A binder at this site had to reconcile two kinds of chemistry: helices that exposed leucine and alanine among mostly acidic side chains, and a methionine-rich N-terminal loop beside them. Covering the nonpolar surface risked stripping water from charges that would then need partners. The target was a sporulation initiation factor Spo0A C-terminal domain-containing protein from an uncultured Intestinimonas sp., and the binder was a 122-residue nanobody. Every structure and outcome here was computed, and none rests on a binding measurement.

Target sequence: MPMKMSHIEDELRAIGVTPRYRGYAQAALAIELVLEDNTRLCGIMKEVYWEVADLCGCSRYAVERNLRTISHRAWRAAPERLREIAGYPMSASPTASELIAILALYIRRQDAVLSPAAPAAPG

Starting nanobody: QVQLQESGGGLVQAGGSLRLSCAASGTIDDIKIVGWYRQAPGKERELVASILLYDITNYADSVKGRFTISRDNAKNTVYLQMNSLKPEDTAVYYCAVSRNLSPFRGGGPDYWGQGTQVTVSS

Here is the predicted structure of the unmutated complex.
């Protein structure tokens, strides 16, 4: 199956998050879920993390732990890039949920600028 | 809009191997999940293996270590390599795809293949 090249992988790479890290795919899936439906940010634990755990066939605590590690790695590797894409000041590592939100909202803004969005599904 | 064609089924002795193929055509650029399901006579259809974006794979406990799902993006094809086959693996095997990561909130995959019979004799 061909898979559309994902902006998500490019942005993760830009903040120093690569496939070598445990939780890379989990972070990418978390961002994908928010891009499918932004309202998932209103209850990210249940609407994102538990869904990622189900999709990956792993425990919910493993997803939380791995995404927390990813967040810390991104902050250590690229704090200025994170501040830039977040659009607000940051003096410490974001939480896992902040990282997912920062990346998903940034990517959606980029997609809206570069191409007209297809009609989104309601919801 | 998505057409799925399974192939590679057949009759095989216990302990043998088969490789199933699922070729996709149509509007396939936004497929996010491909799954292999099976249904034995009188039983409910069950997920056997899936492959998601970023090559995340899942397997039913009954097939772990024996079955491997993989994909070839150039051929628009997903494979199920089935090794160490047992008579209880006898079923019709279906390929199914989803365009959203949360298809199971809405009741399963969006598109299904016609199925291919796998029969494992003892």
């Amino acid at each position: 199956m061909p898979m559309k090249m994902s902006h998500i992988e490019d942005e993760l790479r830009a903040i120093g998050v690569t496939p070598r890290y445990r939780g890379y795919a989990q972070a990418a899936l978390a961002i994908e879920l928010v891009l499918e439906d932004n309202t998932r940010l209103c209850g990210i634990m249940k609407e994102v993390y538990w869904e990622v755990a189900d999709l990956c066939g792993c425990s919910r605590y493993a997803v939380e732990r791995n995404l927390r590690t990813i967040s810390h790695r991104a902050w250590r590797a690229a704090p200025e890039r994170l501040r830039e894409i977040a659009g607000y000041p940051m003096s410490a590592s974001p939480t896992a949920s902040e990282l997912i939100a920062i990346l998903a909202l940034y990517i959606r803004r980029q997609d809206a600028v570069l191409s007209p969005a297809a009609p989104a599904a309601p919801g | 809009q998505v057409q799925l064609q399974e192939s590679g089924g057949g009759l095989v002795q216990a302990g043998g191997s088969l490789r199933l193929s699922c070729a996709a055509s149509g509007t396939i650029d936004d497929i996010k999940i491909v799954g292999w399901y099976r249904q034995a006579p009188g039983k409910e259809r069950e997920l056997v293996a899936s492959i998601l974006l970023y090559d995340i794979t899942n397997y039913a406990d009954s097939v772990k270590g024996r079955f491997t799902i993989s994909r070839d993006n150039a051929k628009n094809t997903v494979y199920l390599q089935m090794n160490s086959l047992k008579p209880e693996d006898t079923a019709v095997y279906y390929c199914a795809v989803s365009r959203n990561l949360s298809p199971f909130r809405g009741g399963g995959p969006d598109y299904w293949g016609q199925g291919t019979q796998v029969t494992v004799s003892s």

Numbering runs sequentially along each chain, without an antibody scheme. In the starting model, the binder's CDR1 and framework held the target's N-terminus, CDR2 covered the area around target Leu29 and Cys56, and CDR3 reached target Leu33, Glu36, Arg40 and Glu47. Each mutant was built on the baseline, the best design up to that point, and compared with it.

R105Q, in CDR3, was predicted to be harmless, and the baseline stayed as it was. Binder Arg105 had formed a salt bridge with target Glu47 while lying near the like-charged Arg40, whereas glutamine found no lasting partner. Attraction and repulsion may have roughly cancelled.

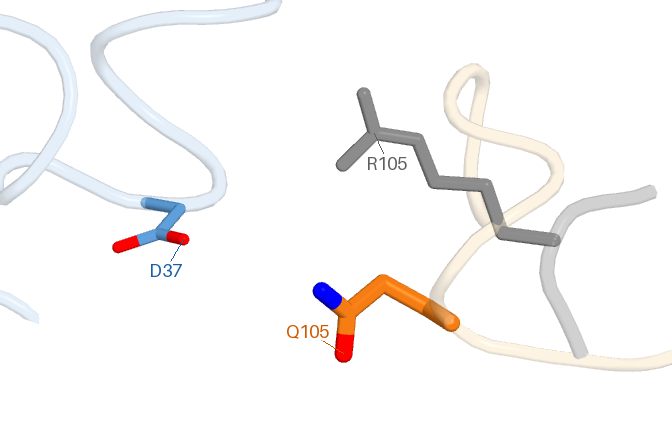
R105Q near target Asp37, with the old binder laid onto the new pose, the old side chain gray, the new one orange and target residues blue. These views use one predicted model apiece and draw its polar contacts as dashes; only those that persist from model to model count as bonds in the text.

The mutant carrying I56V in CDR2 and P103G in CDR3 was predicted to bind more tightly and became the baseline. Binder Ile56 had rested against target Ala25, Leu29 and Cys56; the shorter valine retained only Cys56. Neither residue at binder position 103 engaged the target. Glycine may have let the loop relax, but the contacts did not explain the gain, and neither substitution was tested alone.

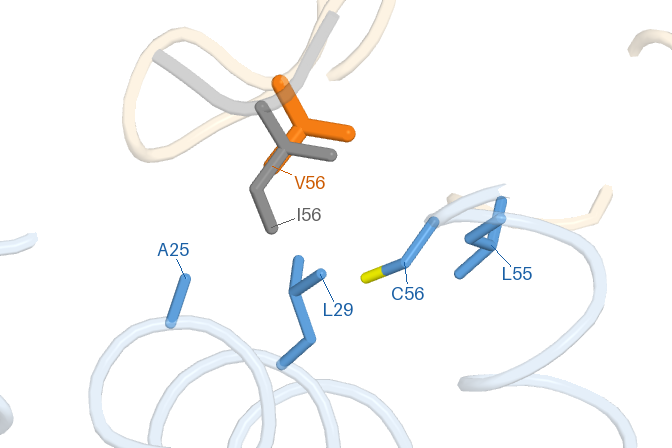
I56V beside target Ala25, Leu29, Leu55 and Cys56.

Together, D29S and I33V in CDR1 and G106R in CDR3 were predicted to be helpful, and all were carried forward. Where glycine had offered nothing, binder Arg106 formed salt bridges with target Glu47 and Glu51, despite the nearby Arg40. Ser29 gave up the aspartate's contact with target Lys4, and position 33 stayed clear of the target. Arginine suited the acidic patch, although credit could not be divided among the substitutions.

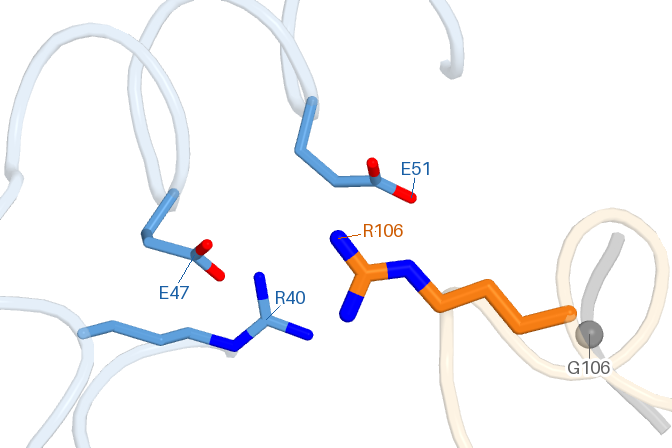
G106R with target Arg40, Glu47 and Glu51.

Combining N100S and S102A in CDR3 left predicted binding about the same, so neither was kept. Binder position 100 only grazed target Glu36 as either residue. Ala102 replaced the serine's hydrogen bond to target Glu51 with simple packing, suggesting that this bond was worth little over contact with water.

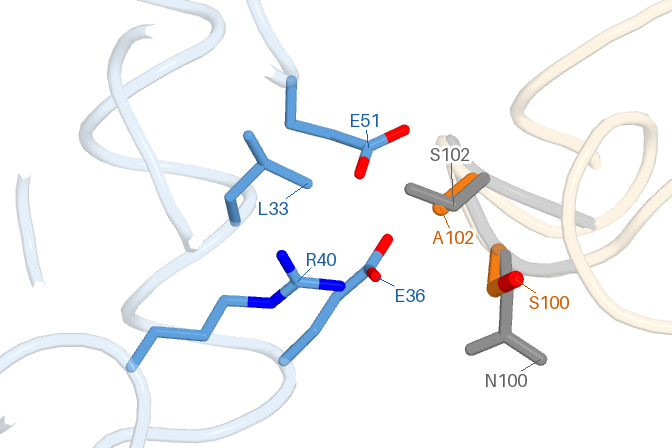
S102A and N100S near target Leu33, Glu36, Arg40 and Glu51.

I31V in CDR1 with R106Y in CDR3 was predicted to be harmless, leaving the baseline in place. Binder Ile31 had brushed target Pro2, and valine settled against Met3 instead. Tyr106 lost the arginine's salt bridges and only skimmed target Glu51. Either those bridges were dispensable or new packing, including binder Asn76 against target Met1, made up for them.

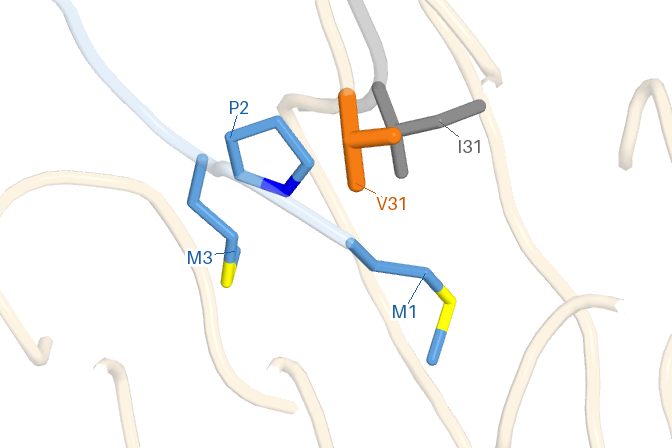
I31V beside target Met1, Pro2 and Met3.

For D30R in CDR1 with N100Y and S102L in CDR3, the prediction was little change, and the mutant was set aside. Binder position 30 traded contact with target Pro2 for a hydrogen bond to the Lys4 backbone and a salt bridge with Glu32. Leu102 exchanged the serine's hydrogen bond for packing against target Leu33, Glu51 and Leu55, while Tyr100 stayed marginal. Binder Arg105 lost a salt bridge with target Glu51, which may have offset the additions.

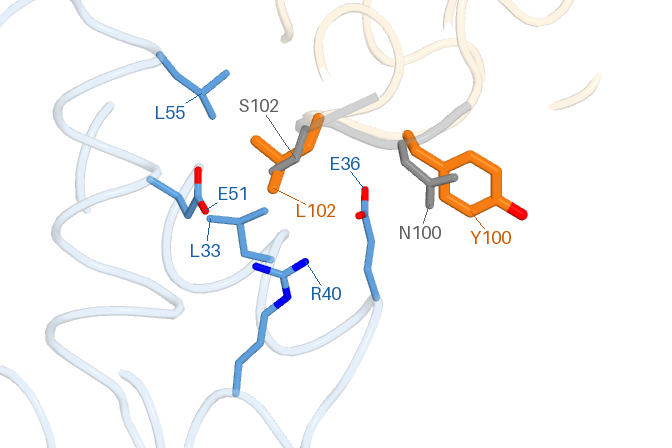
S102L and N100Y with target Leu33, Glu36, Arg40, Glu51 and Leu55.

R99L, in CDR3, was predicted to be harmless and was not adopted. Both side chains made only glancing contact with target Glu36, so the arginine had no salt bridge to lose. Added binder packing around the target's N-terminus brought no evident benefit.

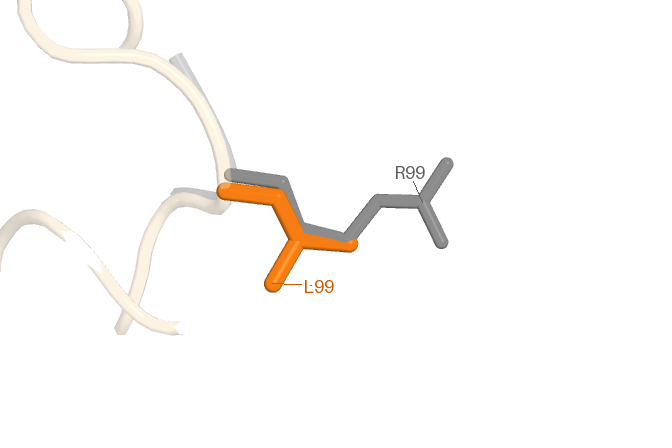
R99L, with no target residue close enough to be drawn.

With N58S in CDR2 and L101Y and R106N in CDR3, the nanobody was predicted to bind far more weakly, and the baseline stood. Binder Leu101 had nestled among target Leu29, Glu32, Leu33 and Leu55; tyrosine lost Leu55 but kept the backbone hydrogen bond to Glu36. Ser58 dropped the asparagine's hydrogen bond to the target's Leu55 backbone, and Asn106 made no stable contact. The salt bridge from binder Lys32 to target Glu36 also broke. A bulky, polar ring plausibly fitted the leucine cluster badly, but the losses could not be separated.

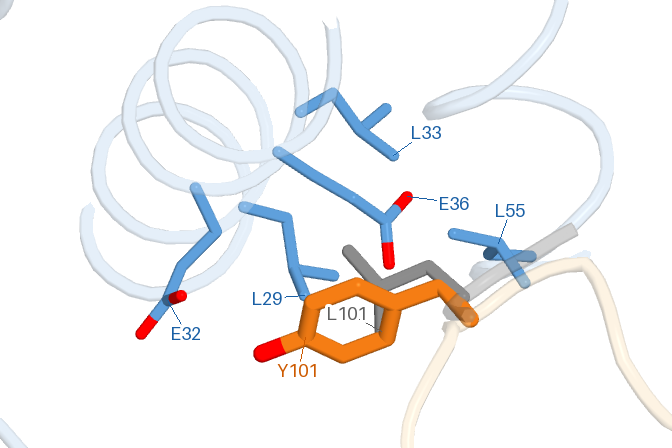
L101Y among target Leu29, Glu32, Leu33, Glu36 and Leu55.

L52H in CDR2 paired with L101I in CDR3 was predicted to be very harmful and was discarded. Binder His52 still lay against target Leu55, putting a polar ring where leucine had been. Ile101 no longer reached Leu55, and binder Lys32 again parted from target Glu36. Isoleucine branches closer to the backbone than leucine, so shape may have mattered at 101, though the histidine could also have been responsible.

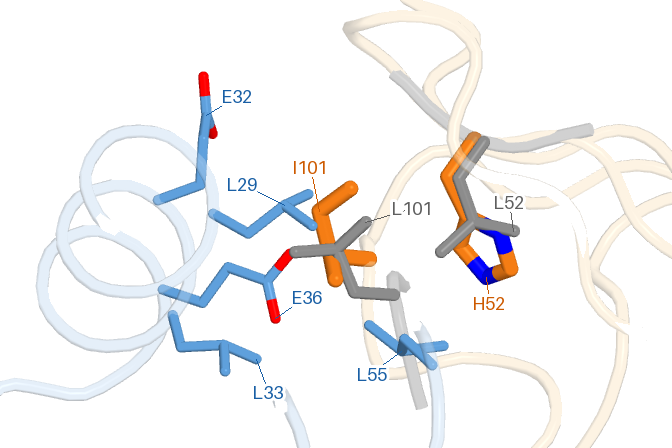
L101I and L52H with target Leu29, Glu32, Leu33, Glu36 and Leu55.

Weaker binding was predicted for L101F with R106M, both in CDR3, and the baseline was retained. Binder Phe101 preserved the leucine's packing partners but lost the backbone hydrogen bond to target Glu36, and Met106 formed no lasting contact in place of the arginine's salt bridges. Binder Lys32 lost its bridges to target Glu32 and Glu36. The larger ring may have disturbed the polar contacts around it.

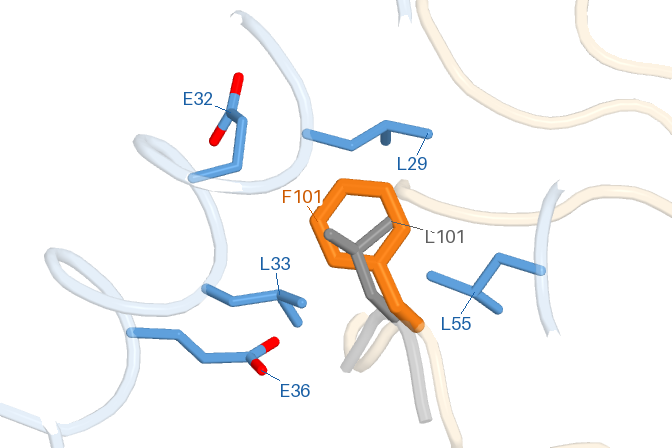
L101F among target Leu29, Glu32, Leu33, Glu36 and Leu55.

On its own, R106H was predicted to be harmless, and arginine was kept. Binder His106 merely brushed target Glu51, giving up the salt bridges to Glu47 and Glu51 but also the repulsion from Arg40. Those bridges therefore seemed to offer little net benefit, which pointed to the accompanying substitutions as the likelier cause of the losses with R106N and R106M.

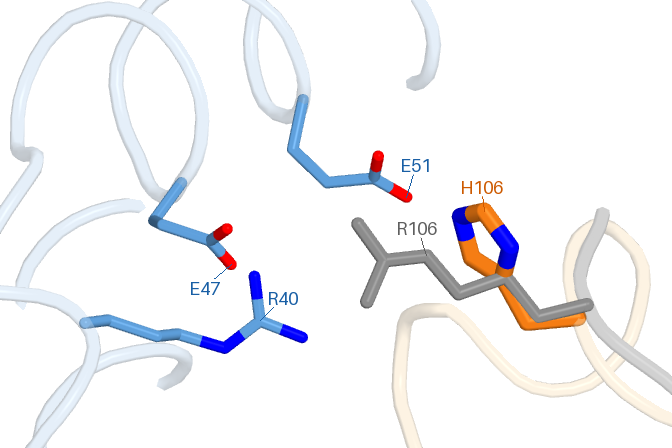
R106H near target Arg40, Glu47 and Glu51.

S29N, in CDR1, made no appreciable difference to predicted binding and was not carried forward. Asparagine reached target Lys4, which serine had not, but a contact with a flexible lysine at the rim probably added little.

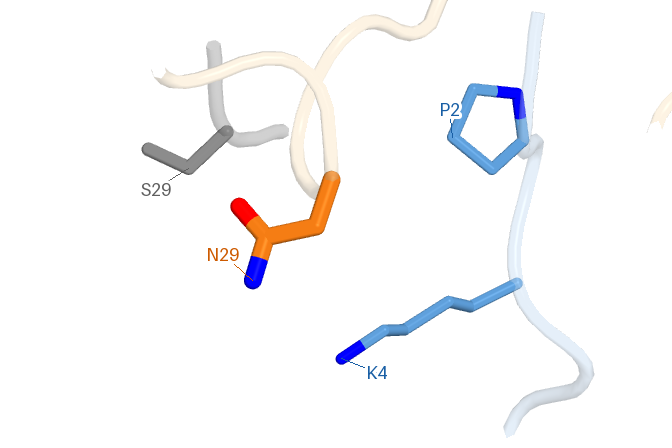
S29N beside target Pro2 and Lys4.

The combination of S29I in CDR1 with N100K and S102R in CDR3 was predicted to be harmless, and the baseline did not change. Binder Ile29, like serine, stayed off the target, and Lys100 hardly met target Glu36. Arg102 replaced the serine's hydrogen bond with packing along target Glu51 and Leu55 and a salt bridge to Asp54. Binder Arg105 meanwhile lost its bridge to Glu51, so neighboring arginines may have competed for the same acidic patch.

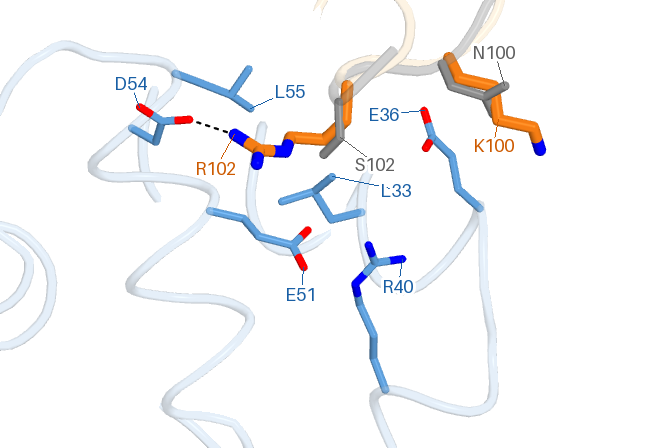
S102R and N100K with target Leu33, Glu36, Arg40, Glu51, Asp54 and Leu55.

The CDR2 substitution L52A was predicted to tighten binding, and this mutant became the baseline. Leucine had pressed against target Leu55, whereas alanine only skimmed Leu55 and Met3. Binder Val56 now met Leu55, and binder Asn58 gained a hydrogen bond to the target's Asp54 backbone and contact with Cys56. Binder Ser102 lost its hydrogen bond to target Glu51, and Arg105 its salt bridge to Asp54. Less bulk may have let CDR2 seat better, although similar gains had accompanied His52, so the contacts were only a partial explanation.

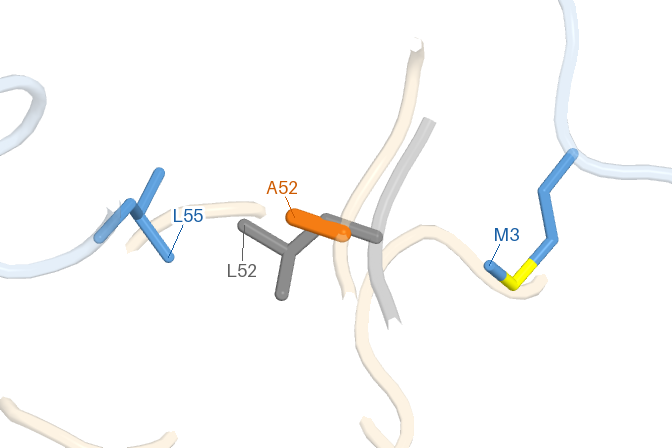
L52A near target Met3 and Leu55.

L53F, also in CDR2, was predicted to be harmful and was dropped. Phenylalanine kept the leucine's contacts with target Met3 and Glu32 and added Met5 and Leu29. The wider contact did not explain the decline; the rigid ring may have crowded the space between the target's loop and helix.

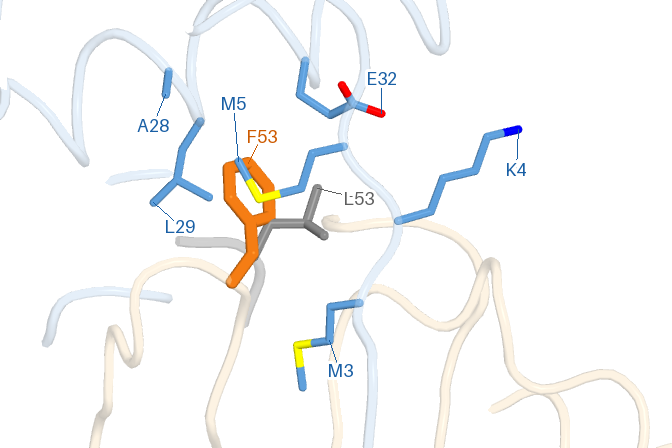
L53F with target Met3, Lys4, Met5, Ala28, Leu29 and Glu32.

A mutant with V34M in CDR1, T57Y in CDR2 and R105Q in CDR3 was predicted to bind more weakly and did not replace the baseline. Binder Met34 loosened the valine's contact with target Met1, and framework Arg71 lost its hydrogen bond to the Met1 backbone. Position 57 stayed peripheral to target Leu55 and Cys56. Gln105 still touched target Asp54 but lost the arginine's packing against Trp50 and salt bridge with Glu51. R105Q had been tolerated earlier, but with different partners, so it remained a possible cause alongside the weakened hold on Met1.

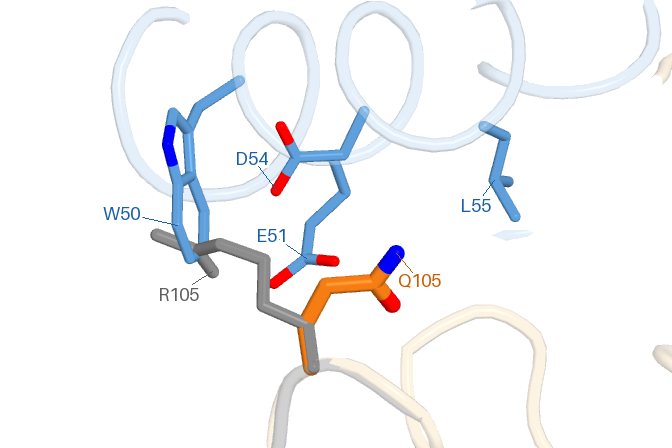
R105Q beside target Trp50, Glu51, Asp54 and Leu55.

S102A alone, in CDR3, was predicted to be harmless, and serine was retained. Alanine lost the hydroxyl's hydrogen bond to target Arg40 but still lay against Glu51, while binder Arg71 released the target's Met1 backbone. Neither hydrogen bond appeared essential.

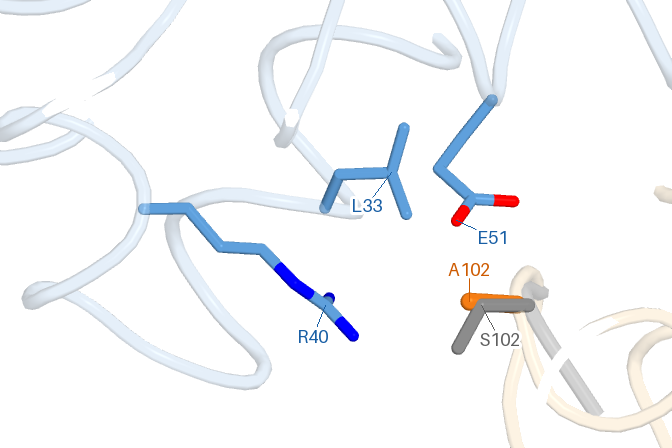
S102A near target Leu33, Arg40 and Glu51.

The best design overall carried D29S, I33V, L52A, I56V, P103G and G106R. It was predicted to bind far more tightly than the starting nanobody, with a confidently modelled interface.

Final nanobody: QVQLQESGGGLVQAGGSLRLSCAASGTISDIKVVGWYRQAPGKERELVASIALYDVTNYADSVKGRFTISRDNAKNTVYLQMNSLKPEDTAVYYCAVSRNLSGFRRGGPDYWGQGTQVTVSS

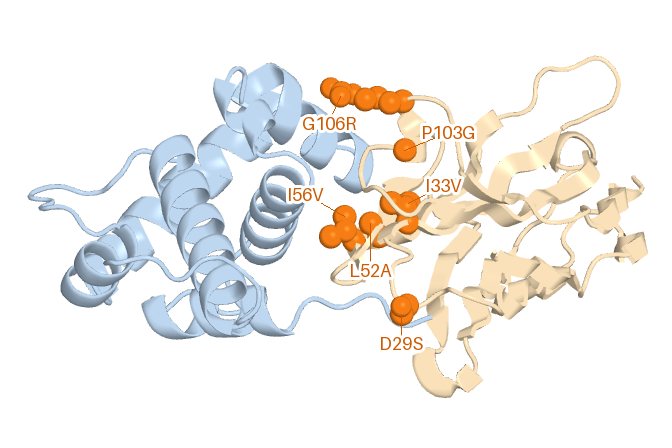
The whole final complex, with the target pale blue, the binder pale orange and side chains that differ from the start as orange spheres.

For this target, the predictions favored a closely fitted aliphatic center. Binder Leu101 sat among target Leu29, Leu33 and Leu55 with its backbone bonded to Glu36, beside binder Lys32 pairing with target Glu32 and Glu36. Every mutant that replaced Leu101 lost the lysine's bridge to Glu36 and fared worse, though each carried other substitutions. In CDR2, the favored arrangement was a small residue at 52, leucine rather than phenylalanine at 53, Tyr54 over target Ala28 and Leu29, a compact valine at 56, and Asn58 bonding to the target backbone. Nonpolar binder residues, including Ala24, Val34 and Val78, enclosed target Met1.

The rim was more forgiving: binder positions 29, 99, 100, 102 and 106 accepted varied side chains. Arginines at 105 and 106 complemented the target's acidic patch, but additional salt bridges did not reliably improve predicted binding. The predictions argued chiefly against aromatic bulk at 53 or 101, and against combinations that disturbed the Lys32 salt bridges or the grip on the target's N-terminus.